# Mutating a minibinder against an Alteromonas YfiR family protein

The target was a YfiR family protein from Alteromonas, possibly a single domain of it. Its site was mostly helical, with some strand and loop, and mixed hydrophobic side chains with polar and basic ones. The 65-residue binder met it with two helices joined by a loop.

Target sequence: MKNYIKIVLIISLSALSLSESHARSSNRENAIKAGFIYNFALYSTGEWFDPNTSDFYRICSNDSDFVKAAQITLASQRVKGKPVVATYIDHAEAGCHSLFIVERNEHQPVSLDSVEFVSTMIISESKNIAQWSGHINLFKTGGKIRFEIAPQRLNRSNIVLSSKVMRLGRVVDTPREPW

Starting binder: SDDDDDESYLESLLEFMEELEKDLDDDDDDDLDEEEIEEIKQAAKNNLKDVKEYIEELDDDDDDQ

All structures and outcomes here were computed, and none was tested experimentally. Each trial was built on and compared with the best design so far, called the reference. Residues belong to the binder unless marked as the target's.

## Trial 1: D23G/N46K

D23G/N46K was predicted to strengthen binding and became the reference. In helix 1, Gly23 gave up the aspartate's salt bridge to target Arg167. In helix 2, Lys46 lay against target Ser76 and Gln77, hydrogen bonding to the serine, while a backbone hydrogen bond to that glutamine passed from Asn46 to Ala43. Lysine's reach may have helped, but neither mutation was tested alone.

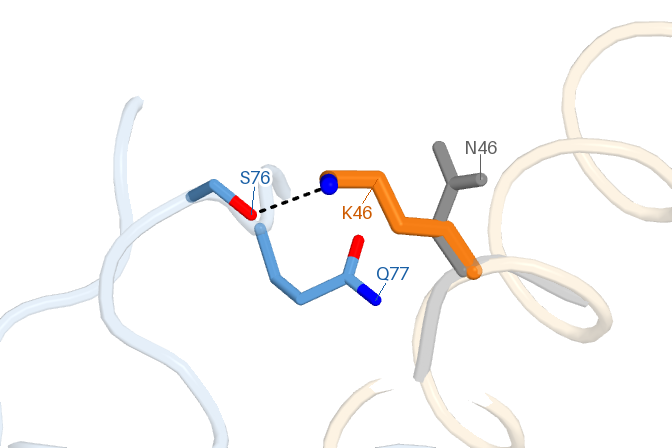
N46K beside target Ser76 and Gln77, with the old side chain gray, the new one orange and target residues blue. Only one of the repeated predictions is pictured each time, with dashes for its possible hydrogen bonds; a bond that most other predictions lack is treated as absent in the text.

## Trial 2: D2V/M17G/G23M

D2V/M17G/G23M left predicted binding about the same and was not kept. Met23 reached target Lys164, Arg167 and Leu168, but Gly17 lost the methionine's contact with target Asn39, so gain and loss may have cancelled. Val2, near the N-terminus, only grazed the target.

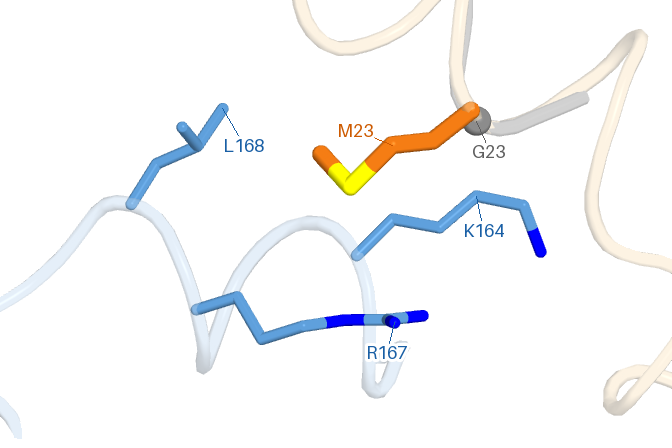
G23M with target Lys164, Arg167 and Leu168.

## Trial 3: I40V/A44V/D50S

With I40V/A44V/D50S in helix 2, computed binding hardly moved, and the reference stood. Val40 covered target Leu42 and Tyr43 as isoleucine had, while Val44 remained peripheral. Ser50 stayed against target Thr73 but lost the aspartate's hydrogen bond to target Ser76.

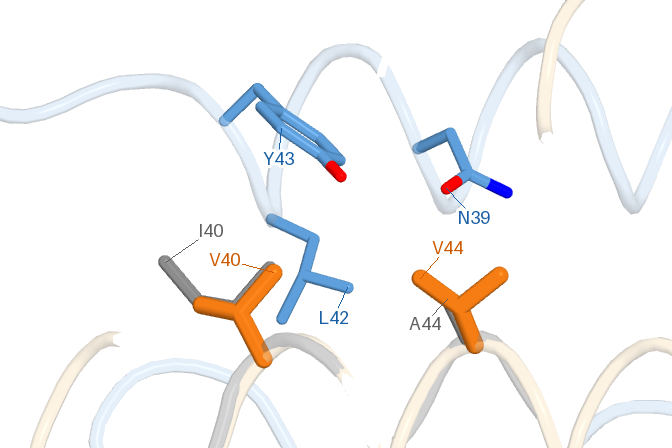
I40V/A44V with target Asn39, Leu42 and Tyr43.

## Trial 4: D6P/F16S/L20A

D6P/F16S/L20A was predicted to destabilize the complex greatly and was discarded. The variant could not be placed reliably. Previously, Asp6 had paired with target Arg28, while Phe16 and Leu20 covered a hydrophobic patch including target Phe36, Phe40, Phe147, Val165 and Leu168. Smaller side chains probably left that patch unfilled, and proline may have disturbed helix 1.

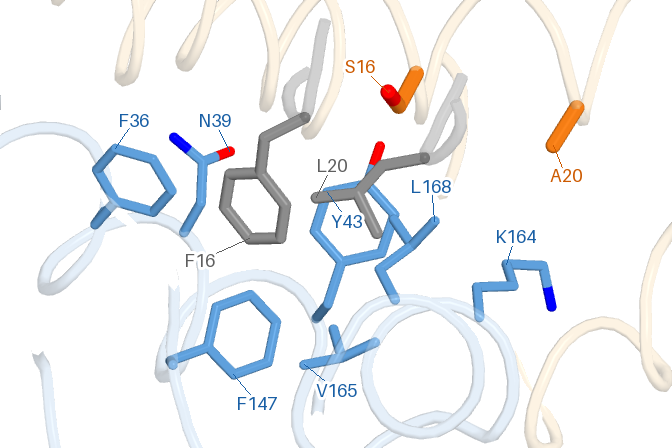
F16S/L20A superimposed on the reference pose, with target Phe36, Tyr43, Phe147, Val165 and Leu168.

## Trial 5: L20I/D29N

L20I/D29N was about level with the reference by the score and was set aside. Ile20 retained target Tyr43 and Val165 but not leucine's contacts with target Lys164 and Leu168, suggesting some latitude in hydrophobic shape. In the loop, Asn29 remained marginal.

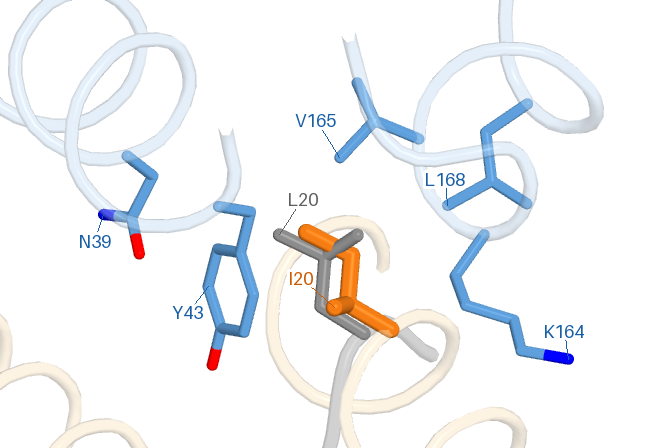
L20I with target Tyr43, Lys164, Val165 and Leu168.

## Trial 6: D31E/L32Y/D59T

Computed binding went up with D31E/L32Y/D59T, which became the reference. Two nearly idle loop positions joined the interface. Glu31, one methylene longer than aspartate, hydrogen bonded to target Ser162 and Ser163 and formed a salt bridge with target Lys164, as did Asp27. Tyr32 hydrogen bonded to the backbone of target Tyr43 and rested against target Thr45 and Lys164. These gains plausibly outweighed losing Asp59's salt bridge to target Arg28.

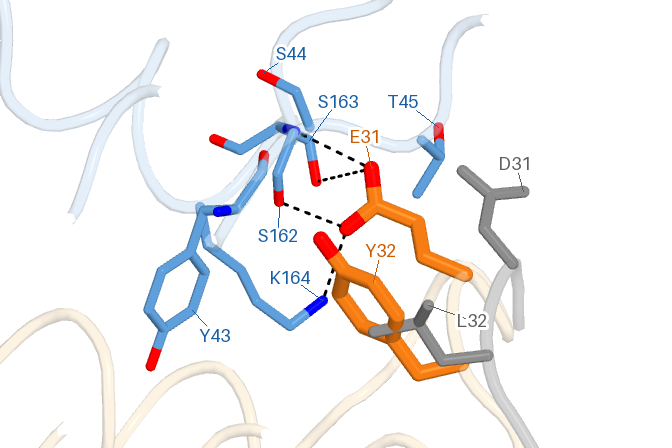
D31E/L32Y with target Tyr43, Thr45, Ser162, Ser163 and Lys164.

## Trial 7: Y9F/Y32V/N47E

Predicted binding was far weaker for Y9F/Y32V/N47E, which was dropped. Phe9 preserved tyrosine's contacts, but Val32 had no lasting hold on the target. Glu47 lost asparagine's hydrogen bond to target Asn39 and put a charge against target Tyr38 and Leu74. The latter two mutations seemed the likelier causes.

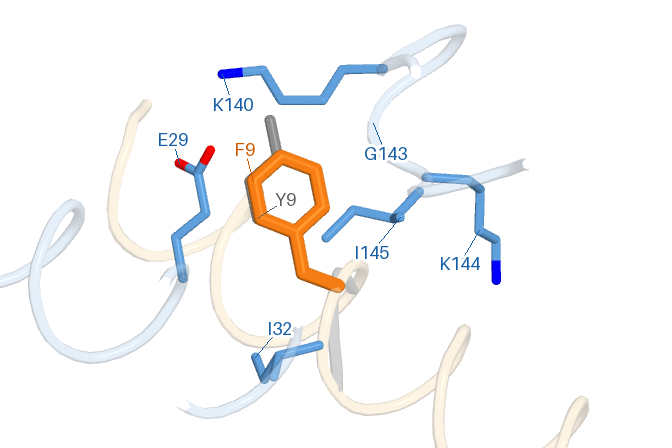
Y9F with target Glu29, Ile32, Lys140, Lys144 and Ile145.

## Trial 8: D6I/E21L/Y32F

D6I/E21L/Y32F made little difference to predicted binding and was not adopted. Ile6 gave up the salt bridge to target Arg28, and Leu21 stayed peripheral. Phe32 lacked tyrosine's hydrogen bond yet contacted target Tyr43, Thr45 and Ser162, suggesting that the ring mattered more than the hydroxyl.

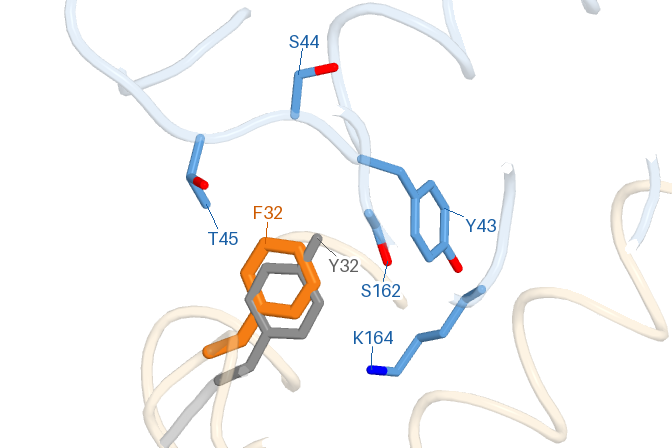
Y32F with target Tyr43, Thr45, Ser162 and Lys164.

## Trial 9: L58E/D62A

Computed binding held steady with L58E/D62A, leaving the reference in place. Late in helix 2, Glu58 kept leucine's contacts with target Asn27 and Arg28 and added a hydrogen bond to the former, without evident benefit. Position 62 had no consistent partner before or after.

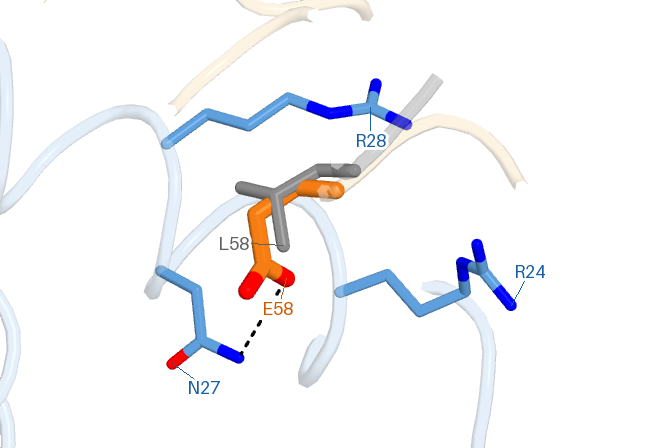
L58E with target Arg24, Asn27 and Arg28.

## Trial 10: D6I/Y9L/A44T

By the score, D6I/Y9L/A44T roughly tied with the reference and was not retained. Leu9 lost target Ile32 but made a backbone hydrogen bond with target Gly143. Ile6 traded its salt bridge for wider packing that included target Ile32, perhaps compensating. Thr44 only skimmed the surface.

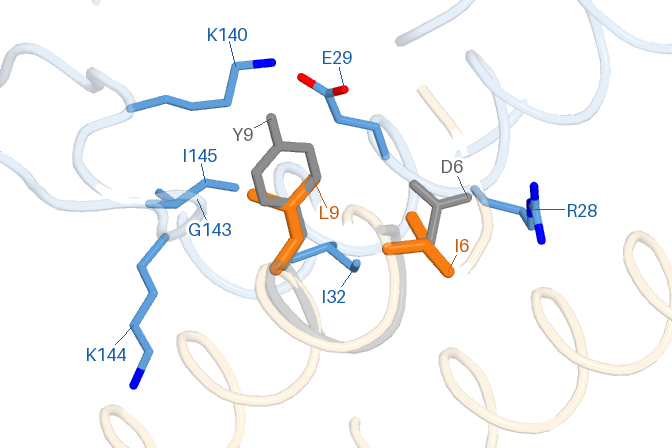
D6I/Y9L with target Arg28, Glu29, Ile32, Gly143 and Ile145.

## Trial 11: E21W/G23F/T59V

E21W/G23F/T59V was predicted to weaken binding sharply and was rejected. Trp21 and Val59 scarcely met the target. Phe23 pressed against target Lys164, Arg167 and Leu168, while Asp27 lost its packing on that lysine and Leu20 lost target Asn39. Flexible methionine had been tolerated here in trial 2, so the rigid ring may have crowded its neighbors, though its effect was not isolated.

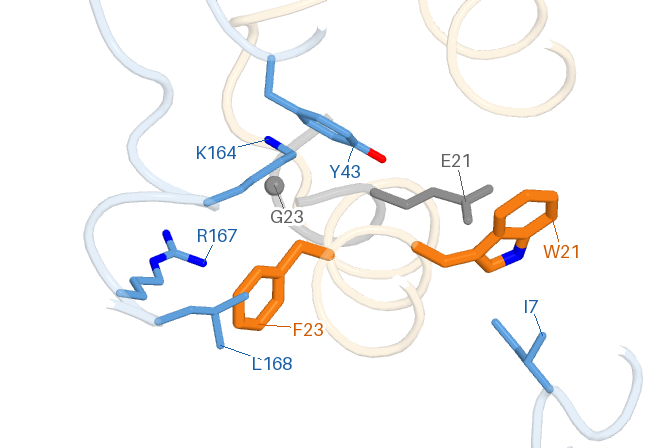
E21W/G23F with target Tyr43, Lys164, Arg167 and Leu168.

## Trial 12: Y9L/L58E

Y9L/L58E left predicted binding essentially unchanged, and the reference remained. Leu9 again let go of target Ile32, and Glu58 again hydrogen bonded to target Asn27. Leucine thus appeared tolerable even without Ile6.

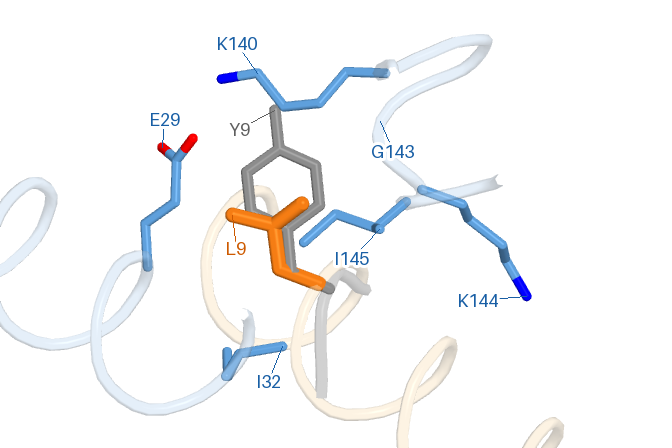
Y9L with target Glu29, Ile32, Lys140, Lys144 and Ile145.

## Trial 13: Y9N/S12W/L13W

Y9N/S12W/L13W was predicted neither to stabilize nor to destabilize the complex appreciably, and was not carried forward. Asn9 exchanged some packing for hydrogen bonds to the backbone of target Gly143 and Ile145. Trp12 preserved the hydrogen bond to target Ile145, and Trp13 kept leucine's contacts with target Ile32, Gly35 and Phe36. This stretch of helix 1 apparently had room for bulk.

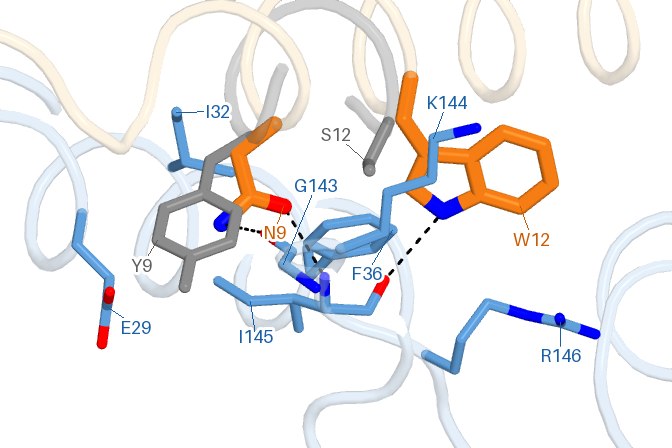
Y9N/S12W with target Phe36, Gly143, Lys144, Ile145 and Arg146.

## Trial 14: D6N/F16M/E21Q

Computed binding went down with D6N/F16M/E21Q, so the reference stayed. Met16 missed target Phe40 and Leu168, which phenylalanine had reached. Asn6 lost the salt bridge to target Arg28, and Gln21 remained marginal. Because trial 8 had tolerated removing both charges, the missing ring was the likeliest cause.

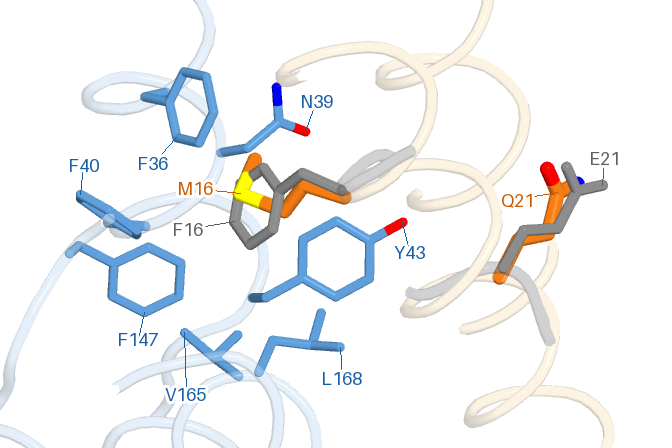
F16M/E21Q with target Phe36, Phe40, Tyr43, Phe147 and Leu168.

## Trial 15: A44T/L58E

A44T/L58E was comparable to the reference by the score and was not kept. Thr44, like alanine, merely brushed the target, and Glu58's hydrogen bond to target Asn27 again brought no evident gain, perhaps because water competes for such bonds.

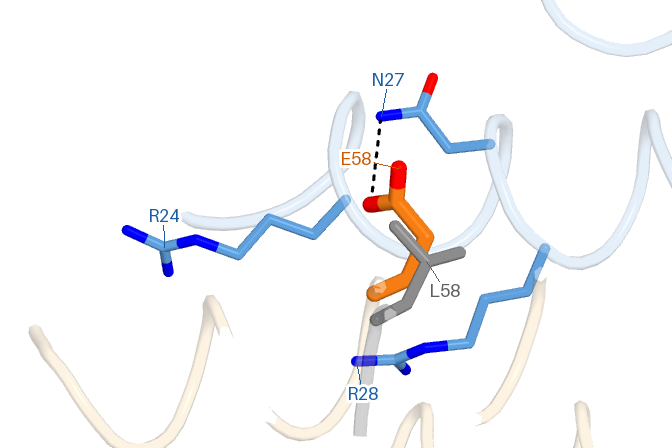
L58E beside target Arg24, Asn27 and Arg28.

## What this target wants from a binder

The best design came from trial 6 and carried D23G/D31E/L32Y/N46K/D59T. Its predicted binding was stronger than the starting binder's, and its interface was modelled with confidence.

Final binder: SDDDDDESYLESLLEFMEELEKGLDDDDDDEYDEEEIEEIKQAAKKNLKDVKEYIEELTDDDDDQ

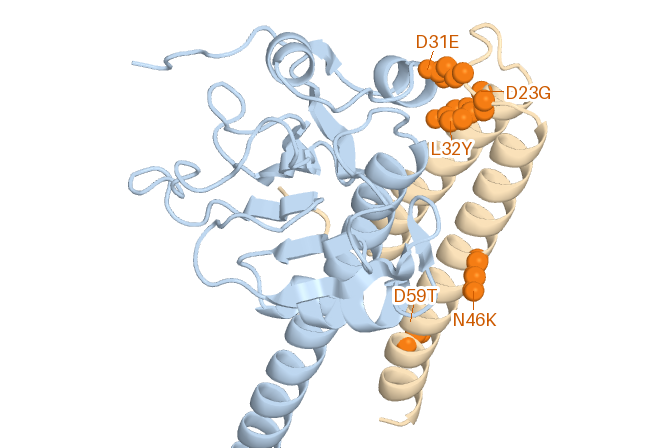
The final complex, with the target pale blue, the binder pale orange and the mutated side chains as orange spheres.

Although mutations always came in groups, the predictions favored a hydrophobic center on helix 1: phenylalanine at 16 against the target's aromatic patch, and leucine or isoleucine at 20. In the loop, they favored Glu31 near target Ser162 to Lys164 and an aromatic ring at 32. On helix 2, they favored Lys46 beside target Gln77 and Asn47 bonded to target Asn39. Tyr54 also packed broadly but was never varied.

Positions 9, 12, 13, 44 and 58 tolerated substitution. The predictions argued against combinations that shrank 16 and 20, removed the ring at 16 or 32, or placed phenylalanine at 23 or glutamate at 47.